# Recognition of GreA by a helical minibinder

GreA is a bacterial transcription elongation factor that helps stalled RNA polymerase resume its work. The site considered here centers on two of its helices and the loop between them, a surface that mixes polar, acidic and nonpolar side chains.

Target sequence: MSPEQTYLTTEGFKSLEKELDQLRSVRRPHVASQIQASKELGAMGENAEYEEAMNELAFLEGRIQELEAMLHNAVIIPAPKKGRSKSSTIQLGSVVKVATSGSKKSAIYTIVGSAEASPAEGRISNESPIGKALIGRSKGDEVDFQVPSGVQHLKVIQVK

Starting binder, 88 residues: SKERLKRDKKILKKIEKFYKKIDKEVKKGGLTKYEAIKYHGIVDFMIKKVKRLIKIHKNEKEFVKRAKKVLKKLEKLKEKLDNILALM

Backbone model:
């Protein structure tokens, strides 16, 4: 049986890898902890939350298998070139001021590599959810990033 | 029923114990990413359970009052974990 090839730009391929990583490293362990917590409560008779978690796990495993197949069978195609924006674009080493929608005031972060990350000191990895969302953005942009509770939103106030 | 309420009071008490353990670990600091994801999952599960218990026992004033206090604590803890994970 010939597998279906998945034609992707480099950006498309990276997008699917990002989703797969999120499912494997965040959502699956998150759901697994919920299943374990249900067992520790010992309330087996009325366990709608357990059944919800088991259904989520089944969905996640199916989506993971789908993404693994798409990436395994991927054929990378070139995308049209785009001009590059330069000045004020967030990159490794940038110091950025952001505002979140969650009643917090502004925060200042320095975008660094994972080895140099120290969130307590305001140095966030370019591989963290918020760091990934900020790379390539400019002052005035609104960006979204994922945490286990869903999508969070922030606005870039300043790029130094 | 009285039996159901008694059982669910015990469940709420267990949830409070989980909350206290997790809150202590969050305050201590130094969580790994996997630990924070795990705790977030547990807290999210407990929020859902407490919300359903409030609905089931909506006419039990003292139970609902206690459960709503626990719910508020759990929701704050989930927010702390979300903020931690956003930076990791």
């Amino acid at each position: 049986m010939s597998p279906e090839q998945t034609y992707l730009t480099t950006e498309g391929f990276k997008s699917l890898e990002k989703e797969l990583d999120q499912l494997r490293s965040v959502r699956r362990p998150h759901v697994a902890s919920q299943i374990q917590a249900s067992k520790e409560l010992g309330a087996m008779g009325e366990n709608a939350e357990y059944e919800e978690a088991m259904n989520e796990l089944a969905f996640l495993e199916g989506r993971i298998q789908e993404l693994e197949a798409m990436l395994h069978n991927a054929v990378i195609i070139p995308a049209p070139k785009k001009g590059r924006s330069k000045s004020s674009t967030i990159q490794l080493g940038s110091v950025v001021k952001v505002a979140t929608s969650g009643s917090k005031k502004s925060a200042i972060y320095t975008i660094v590599g994972s080895a140099e990350a120290s969130p307590a000191e305001g140095r966030i990895s370019n591989e963290s959810p918020i760091g990934k969302a900020l790379i390539g953005r400019s002052k005035g942009d609104e960006v979204d990033f994922q945490v286990p509770s869903g999508v969070q939103h922030l606005k870039v106030i300043q790029v130094k | 029923s009285k039996e159901r309420l008694k059982r669910d009071k015990k469940i709420l008490k267990k949830i409070e114990k989980f909350y206290k353990k997790i809150d202590k670990e969050v305050k201590k600091g130094g969580l790994t990413k996997y630990e924070a994801i795990k705790y977030h999952g547990i807290v999210d599960f407990m929020i859902k359970k407490v919300k359903r218990l409030i609905k089931i026992h909506k006419n039990e004033k003292e139970f609902v009052k206690r459960a709503k206090k626990v719910l508020k604590k759990l929701e704050k803890l989930k927010e702390k974990l979300d903020n931690i994970l956003a930076l990791m």

The binder's second helix lies along GreA from Val26 to Glu52. Its first helix meets the target near Leu41, and its third reaches a separate patch around Pro148. Every structure and outcome below comes from computation, so statements about binding are predictions rather than measurements. Each candidate carries one or more replacements in the binder and is compared with the template, the best design up to that point.

## The central helix and its neighbor

H40Y + F45L ranks far below the starting template. In that template, binder His40 hydrogen-bonds to target His30 and Ser149, while binder Phe45 rests against target Gln34, Ala37, Ser38, Leu41 and Glu49. The candidate has no reliably predicted placement. Leucine may cover too little surface, or tyrosine may fit poorly, but the pair cannot be separated.

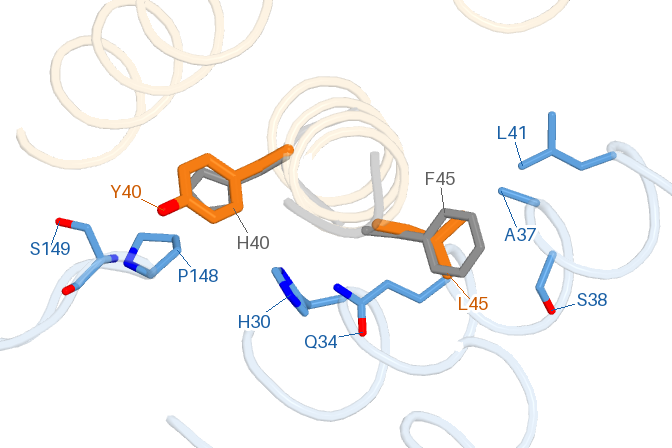
H40Y + F45L near target His30, Gln34 and Leu41, with old side chains in gray, new ones in orange and target residues in blue. Here and below, any dashes link polar atoms that lie close in one sampled model; a bond that most other predictions lack is treated as absent in the text.

I15K + F45I also underperforms severely in silico. Binder Ile15 and Phe45 both ordinarily touch target Leu41, and after their replacement the docking is uncertain. Introducing a charge and removing a ring could each disturb this nonpolar contact.

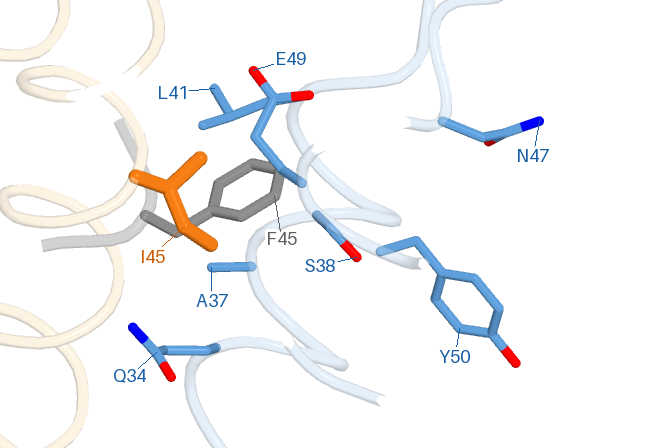
F45I beside target Ala37, Ser38, Leu41 and Glu49.

I42K is predicted to stabilize the complex and becomes the template. Like isoleucine, the binder's lysine packs against target Ser33 and Ala37 and keeps a backbone hydrogen bond to Ser33, but it adds a salt bridge to target Glu40. A hydrocarbon stem with a charged tip plausibly suits this spot, outweighing the loss of binder Gly41's backbone hydrogen bond to target Gln34.

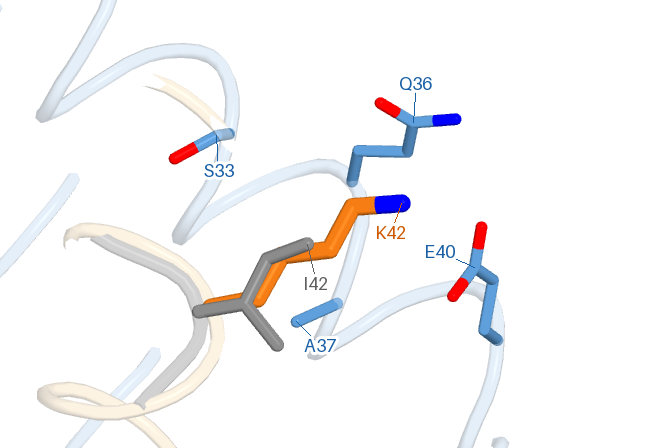
I42K with target Ser33, Gln36, Ala37 and Glu40.

F18H + K42A is inferior by the score. Binder His18 touches target Glu40 but loses the phenylalanine's contact with Leu41. Binder Ala42 retains the backbone hydrogen bond, giving up the packing and the salt bridge, and some more distant contacts disappear too. Either replacement could contribute.

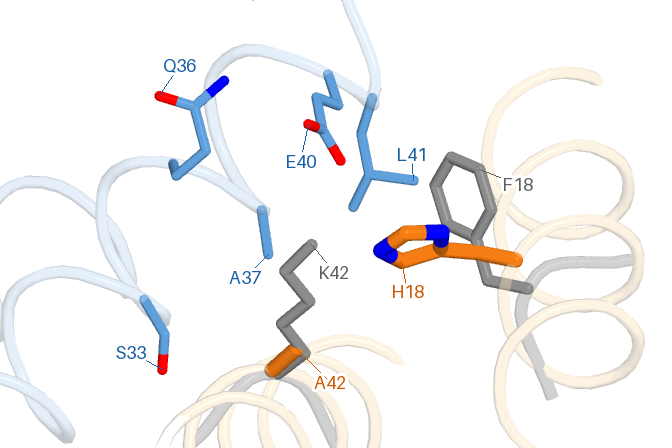
F18H + K42A near target Ser33, Ala37, Glu40 and Leu41.

## The tip of the third helix

L87V ranks about level with the template and is not retained. The binder's shorter valine still touches target Pro119 and Ile124 but no longer reaches Tyr109, suggesting that this contact matters little.

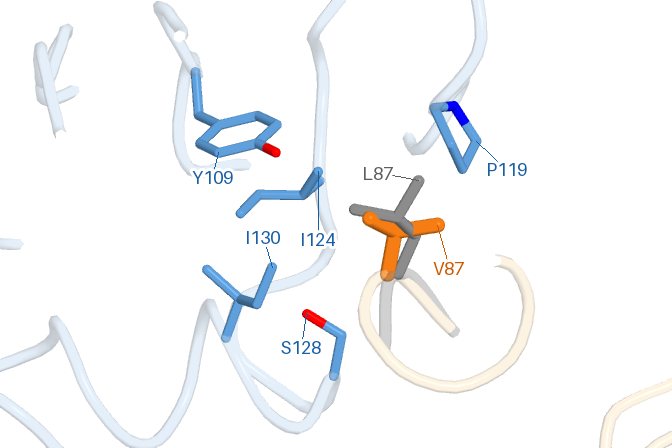
L87V beside target Tyr109, Pro119 and Ile124.

L85W is predicted to impair binding. Binder Leu85 touches target Pro148, and tryptophan extends that contact to Val26, Pro129 and Val147. The contacts do not explain the decline, a reminder that a larger footprint need not mean a better fit.

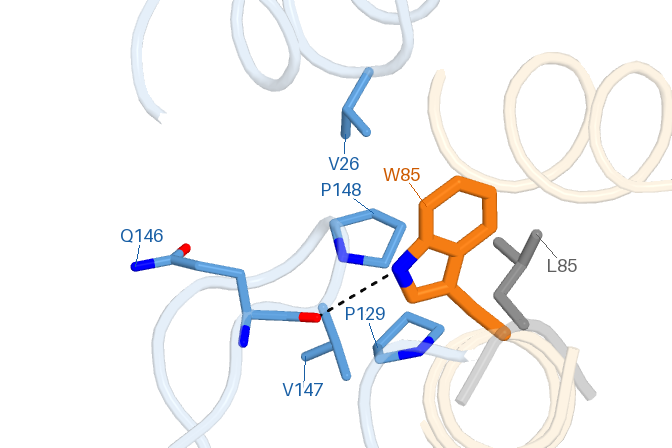
L85W among target Val26, Pro129, Val147 and Pro148.

## Along the target helix from Val26 to Leu41

D44S leaves the score essentially unchanged, and the template stays. Binder Asp44 hydrogen-bonds to target Gln34, whereas serine only grazes Gln34 and His30. The bond appears dispensable, perhaps because water can satisfy the same polar groups.

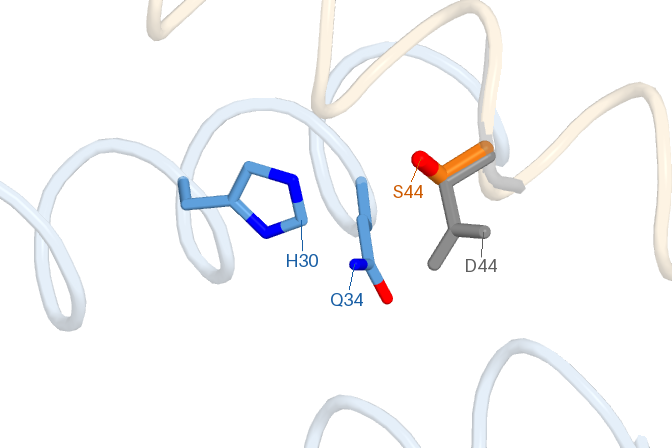
D44S next to target His30 and Gln34.

R7M + K14V ranks far lower. In the template, binder Arg7 leans on target Met44 and binder Lys14 on target Leu41; the candidate yields no dependable arrangement. Long charged side chains can supply packing through their stems, although the loss could also reflect a change in the binder's own helix.

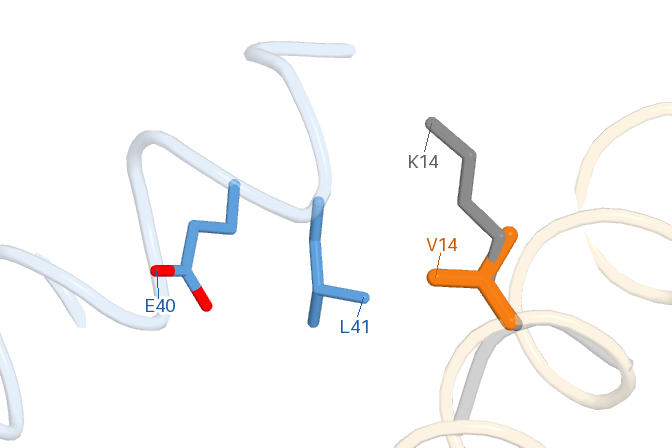
K14V near target Glu40 and Leu41, with the variant laid onto the earlier design's pose.

I37V + F45Q is markedly inferior by the score. Binder Ile37 normally covers target Val26, Pro29 and His30, but neither its valine replacement nor Gln45 holds a consistent contact. The binder shifts, and its first helix lets go of target Leu41 and Met44. Weakening two nonpolar patches together probably leaves too little to fix its position.

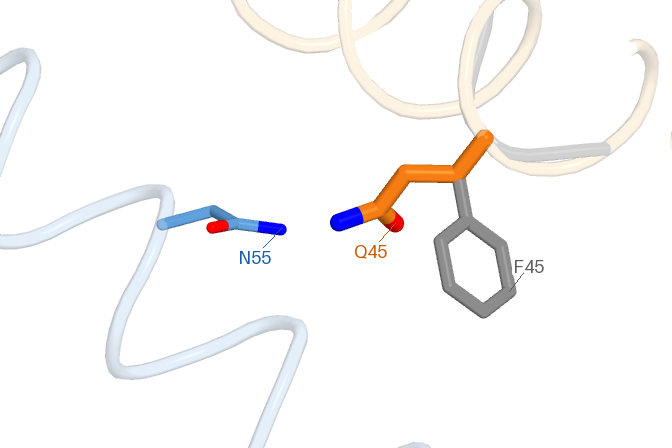
F45Q near target Asn55, with the old binder laid onto the new pose.

F18L + D44T outperforms the template in silico, and both replacements carry forward. Binder Leu18 only brushes target Glu40 and Leu41, where phenylalanine packs against them. Binder Thr44 exchanges the aspartate's hydrogen bond to target Gln34 for packing on His30. That packing may help, as may removing a negative charge near an acidic surface, but neither replacement can be credited alone.

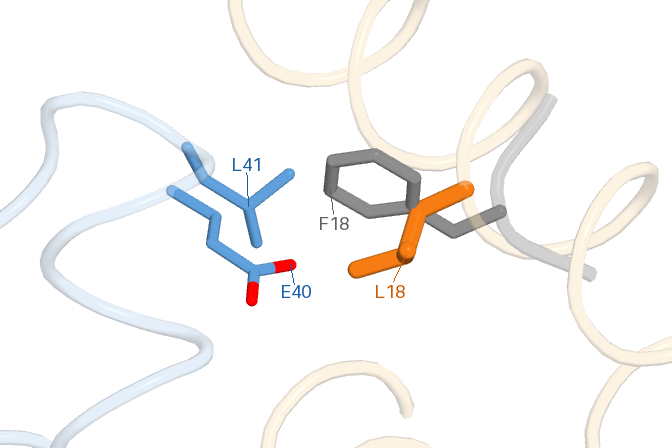
F18L beside target Glu40 and Leu41.

## The margins and middle of the interface

K78R makes no appreciable difference to the ranking and is set aside. Neither lysine nor arginine at this third-helix position keeps a lasting contact with GreA, and the charge is conserved.

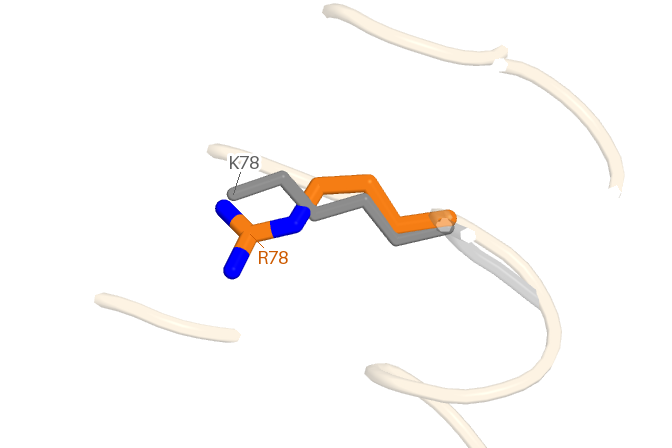
K78R, with no target residue close enough to be drawn.

T44E scores on a par with the template, so threonine remains. The binder's glutamate restores a hydrogen bond to target Gln34 in place of the packing on His30. Since negative charge returns without a clear penalty, charge removal looks an unlikely explanation for the earlier gain.

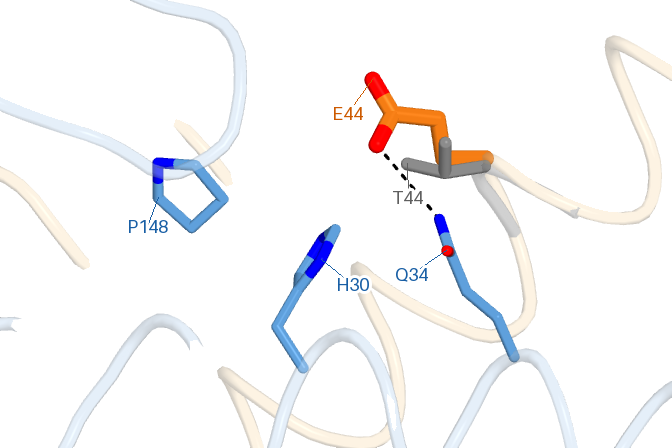
T44E near target His30 and Gln34, with the old binder laid onto the new pose.

L18F + F45T is predicted to destabilize the complex greatly. Binder Phe18 regains its packing on target Glu40 and Leu41. Binder Thr45 touches target Ala37 and Ser38 and hydrogen-bonds to the Gln34 backbone, but misses Leu41 and Glu49, while binder Lys42 loses its salt bridge. Earlier templates accommodate Phe18, which makes the loss of the ring at 45 the likelier cause.

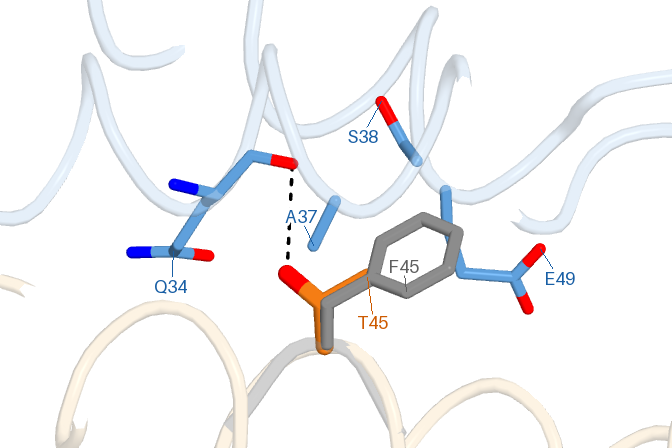
F45T with target Gln34, Ala37, Ser38 and Glu49, the old binder laid onto the new pose.

G41Y underperforms by a wide margin in silico. Binder Gly41 lightly touches target His30, Ser33 and Gln34, and with tyrosine there the complex cannot be modelled with confidence. Glycine probably lets the two helices approach closely, leaving no room for a ring.

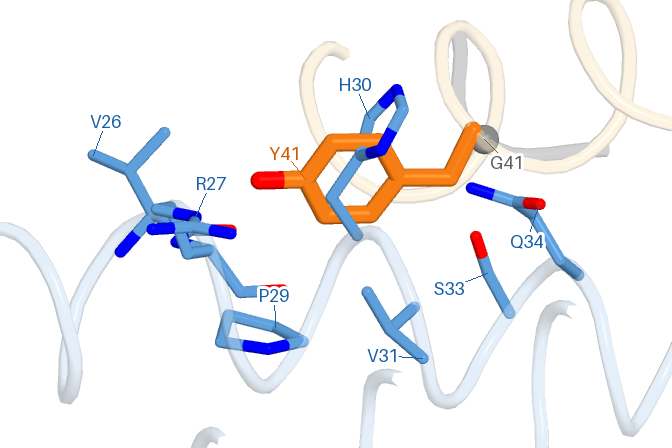
G41Y against target His30, Ser33 and Gln34, with the variant laid onto the earlier design's pose.

## Around target Ser33 and Glu49

K42S + K49R ranks lower than the template. Binder Ser42 keeps only the backbone hydrogen bond to target Ser33. Binder Arg49 preserves the lysine's salt bridge to target Glu49 and adds contacts with the target loop at Gly42, Met44 and Asn47. These gains apparently fail to offset the lost packing and salt bridge of Lys42, though arginine may carry a cost of its own.

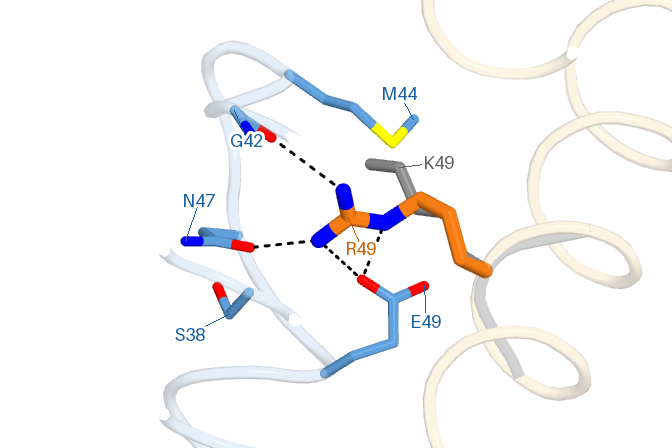
K49R with target Gly42, Met44, Asn47 and Glu49, the old binder laid onto the new pose.

K38P + K49S is roughly neutral by the score and is not adopted. Binder Pro38 loses the lysine's packing on target Ser33 but keeps the backbone hydrogen bond. Binder Ser49 turns the salt bridge with target Glu49 into a hydrogen bond. Neither lysine seems essential, even though proline usually suits a helix poorly.

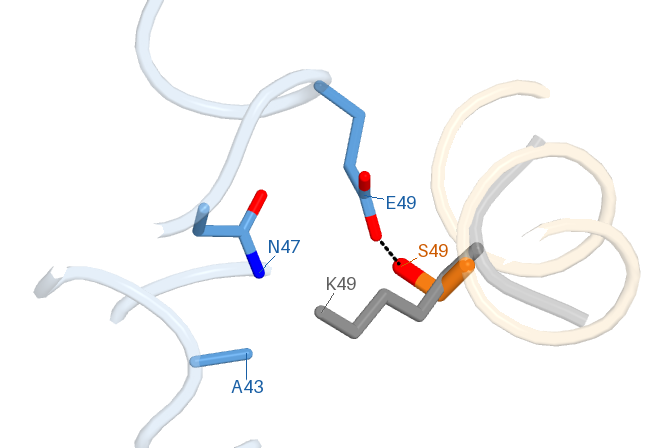
K49S near target Ala43, Asn47 and Glu49.

K38S + H40N ranks about the same as the template, which again stands. Binder Ser38 gives up packing on target Ser33 while preserving the backbone bond, although binder Lys42 loses its own bond to that residue. Binder Asn40 both hydrogen-bonds to and packs on target His30, as histidine does, which may explain why it is tolerated.

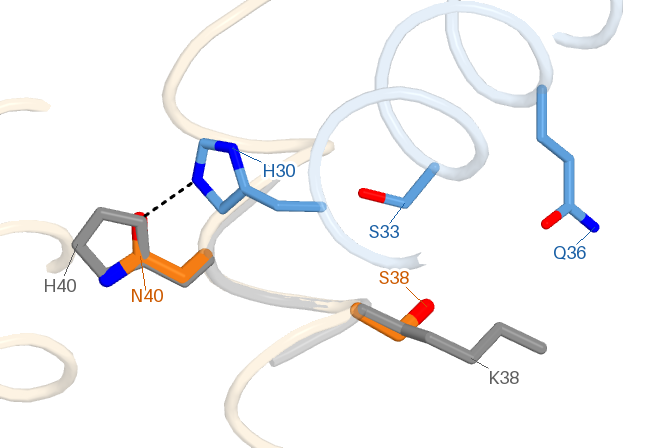
K38S + H40N beside target His30, Ser33 and Gln36.

F45Y is predicted to bind about as well as the template and does not displace it. The binder's tyrosine reproduces the phenylalanine's packing and adds hydrogen bonds to target Ser38 and Asn47. The ring seems to do the work, with the new bonds perhaps just repaying the cost of taking the hydroxyl out of water.

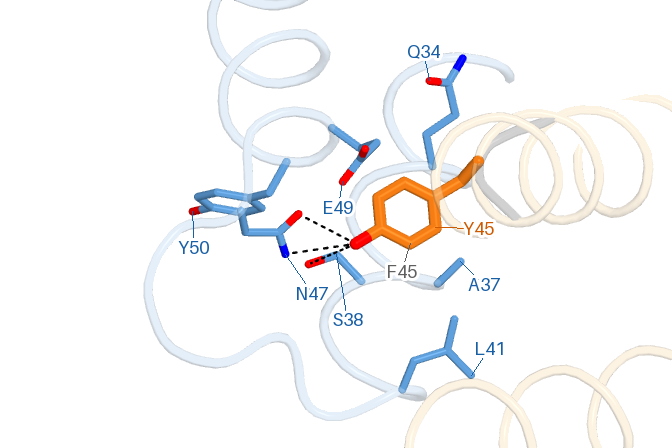
F45Y among target Gln34, Ala37, Ser38, Leu41, Asn47 and Glu49.

## What the GreA surface favors

The best design carries F18L + I42K + D44T. It ranks far above the starting binder, and its interface is predicted with confidence.

Its sequence: SKERLKRDKKILKKIEKLYKKIDKEVKKGGLTKYEAIKYHGKVTFMIKKVKRLIKIHKNEKEFVKRAKKVLKKLEKLKEKLDNILALM

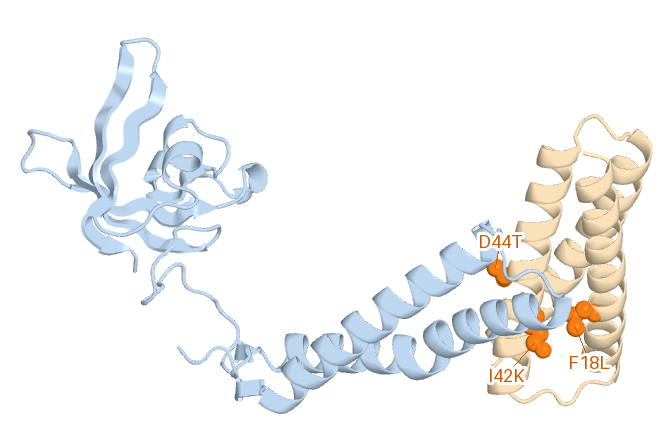
The whole final complex, with GreA in pale blue, the binder in pale orange and side chains that differ from the start as orange spheres.

The predictions favor an interface carried by the binder's second helix. They point to an aromatic ring, phenylalanine or tyrosine, at binder position 45, covering the target from Gln34 to Leu41 and reaching Glu49. Every nonaromatic replacement there accompanies a large decline, although always alongside another change. Binder position 42 favors lysine, whose stem packs on target Ser33, Gln36 and Ala37 while its charge meets Glu40. Glycine at binder position 41 appears to provide clearance.

On either side, binder Tyr34 and Ile37 cover the target's Pro29 region, binder Lys14 and Ile15 meet target Leu41, and binder Lys48, Lys49 and Arg52 surround target Glu49. These contacts seem worth preserving, though their individual contributions are unresolved. Binder position 40 accepts histidine or asparagine facing target His30, and positions 38, 44 and 49 tolerate varied side chains. The third helix makes no steady contact in the best design.

The computed results argue against a bulky ring at binder position 41, tryptophan at 85, short side chains at 42 and loss of the aromatic at 45. Extra contacts alone are a poor guide: the favored side chains fit the available space and match the chemistry of the target beneath them.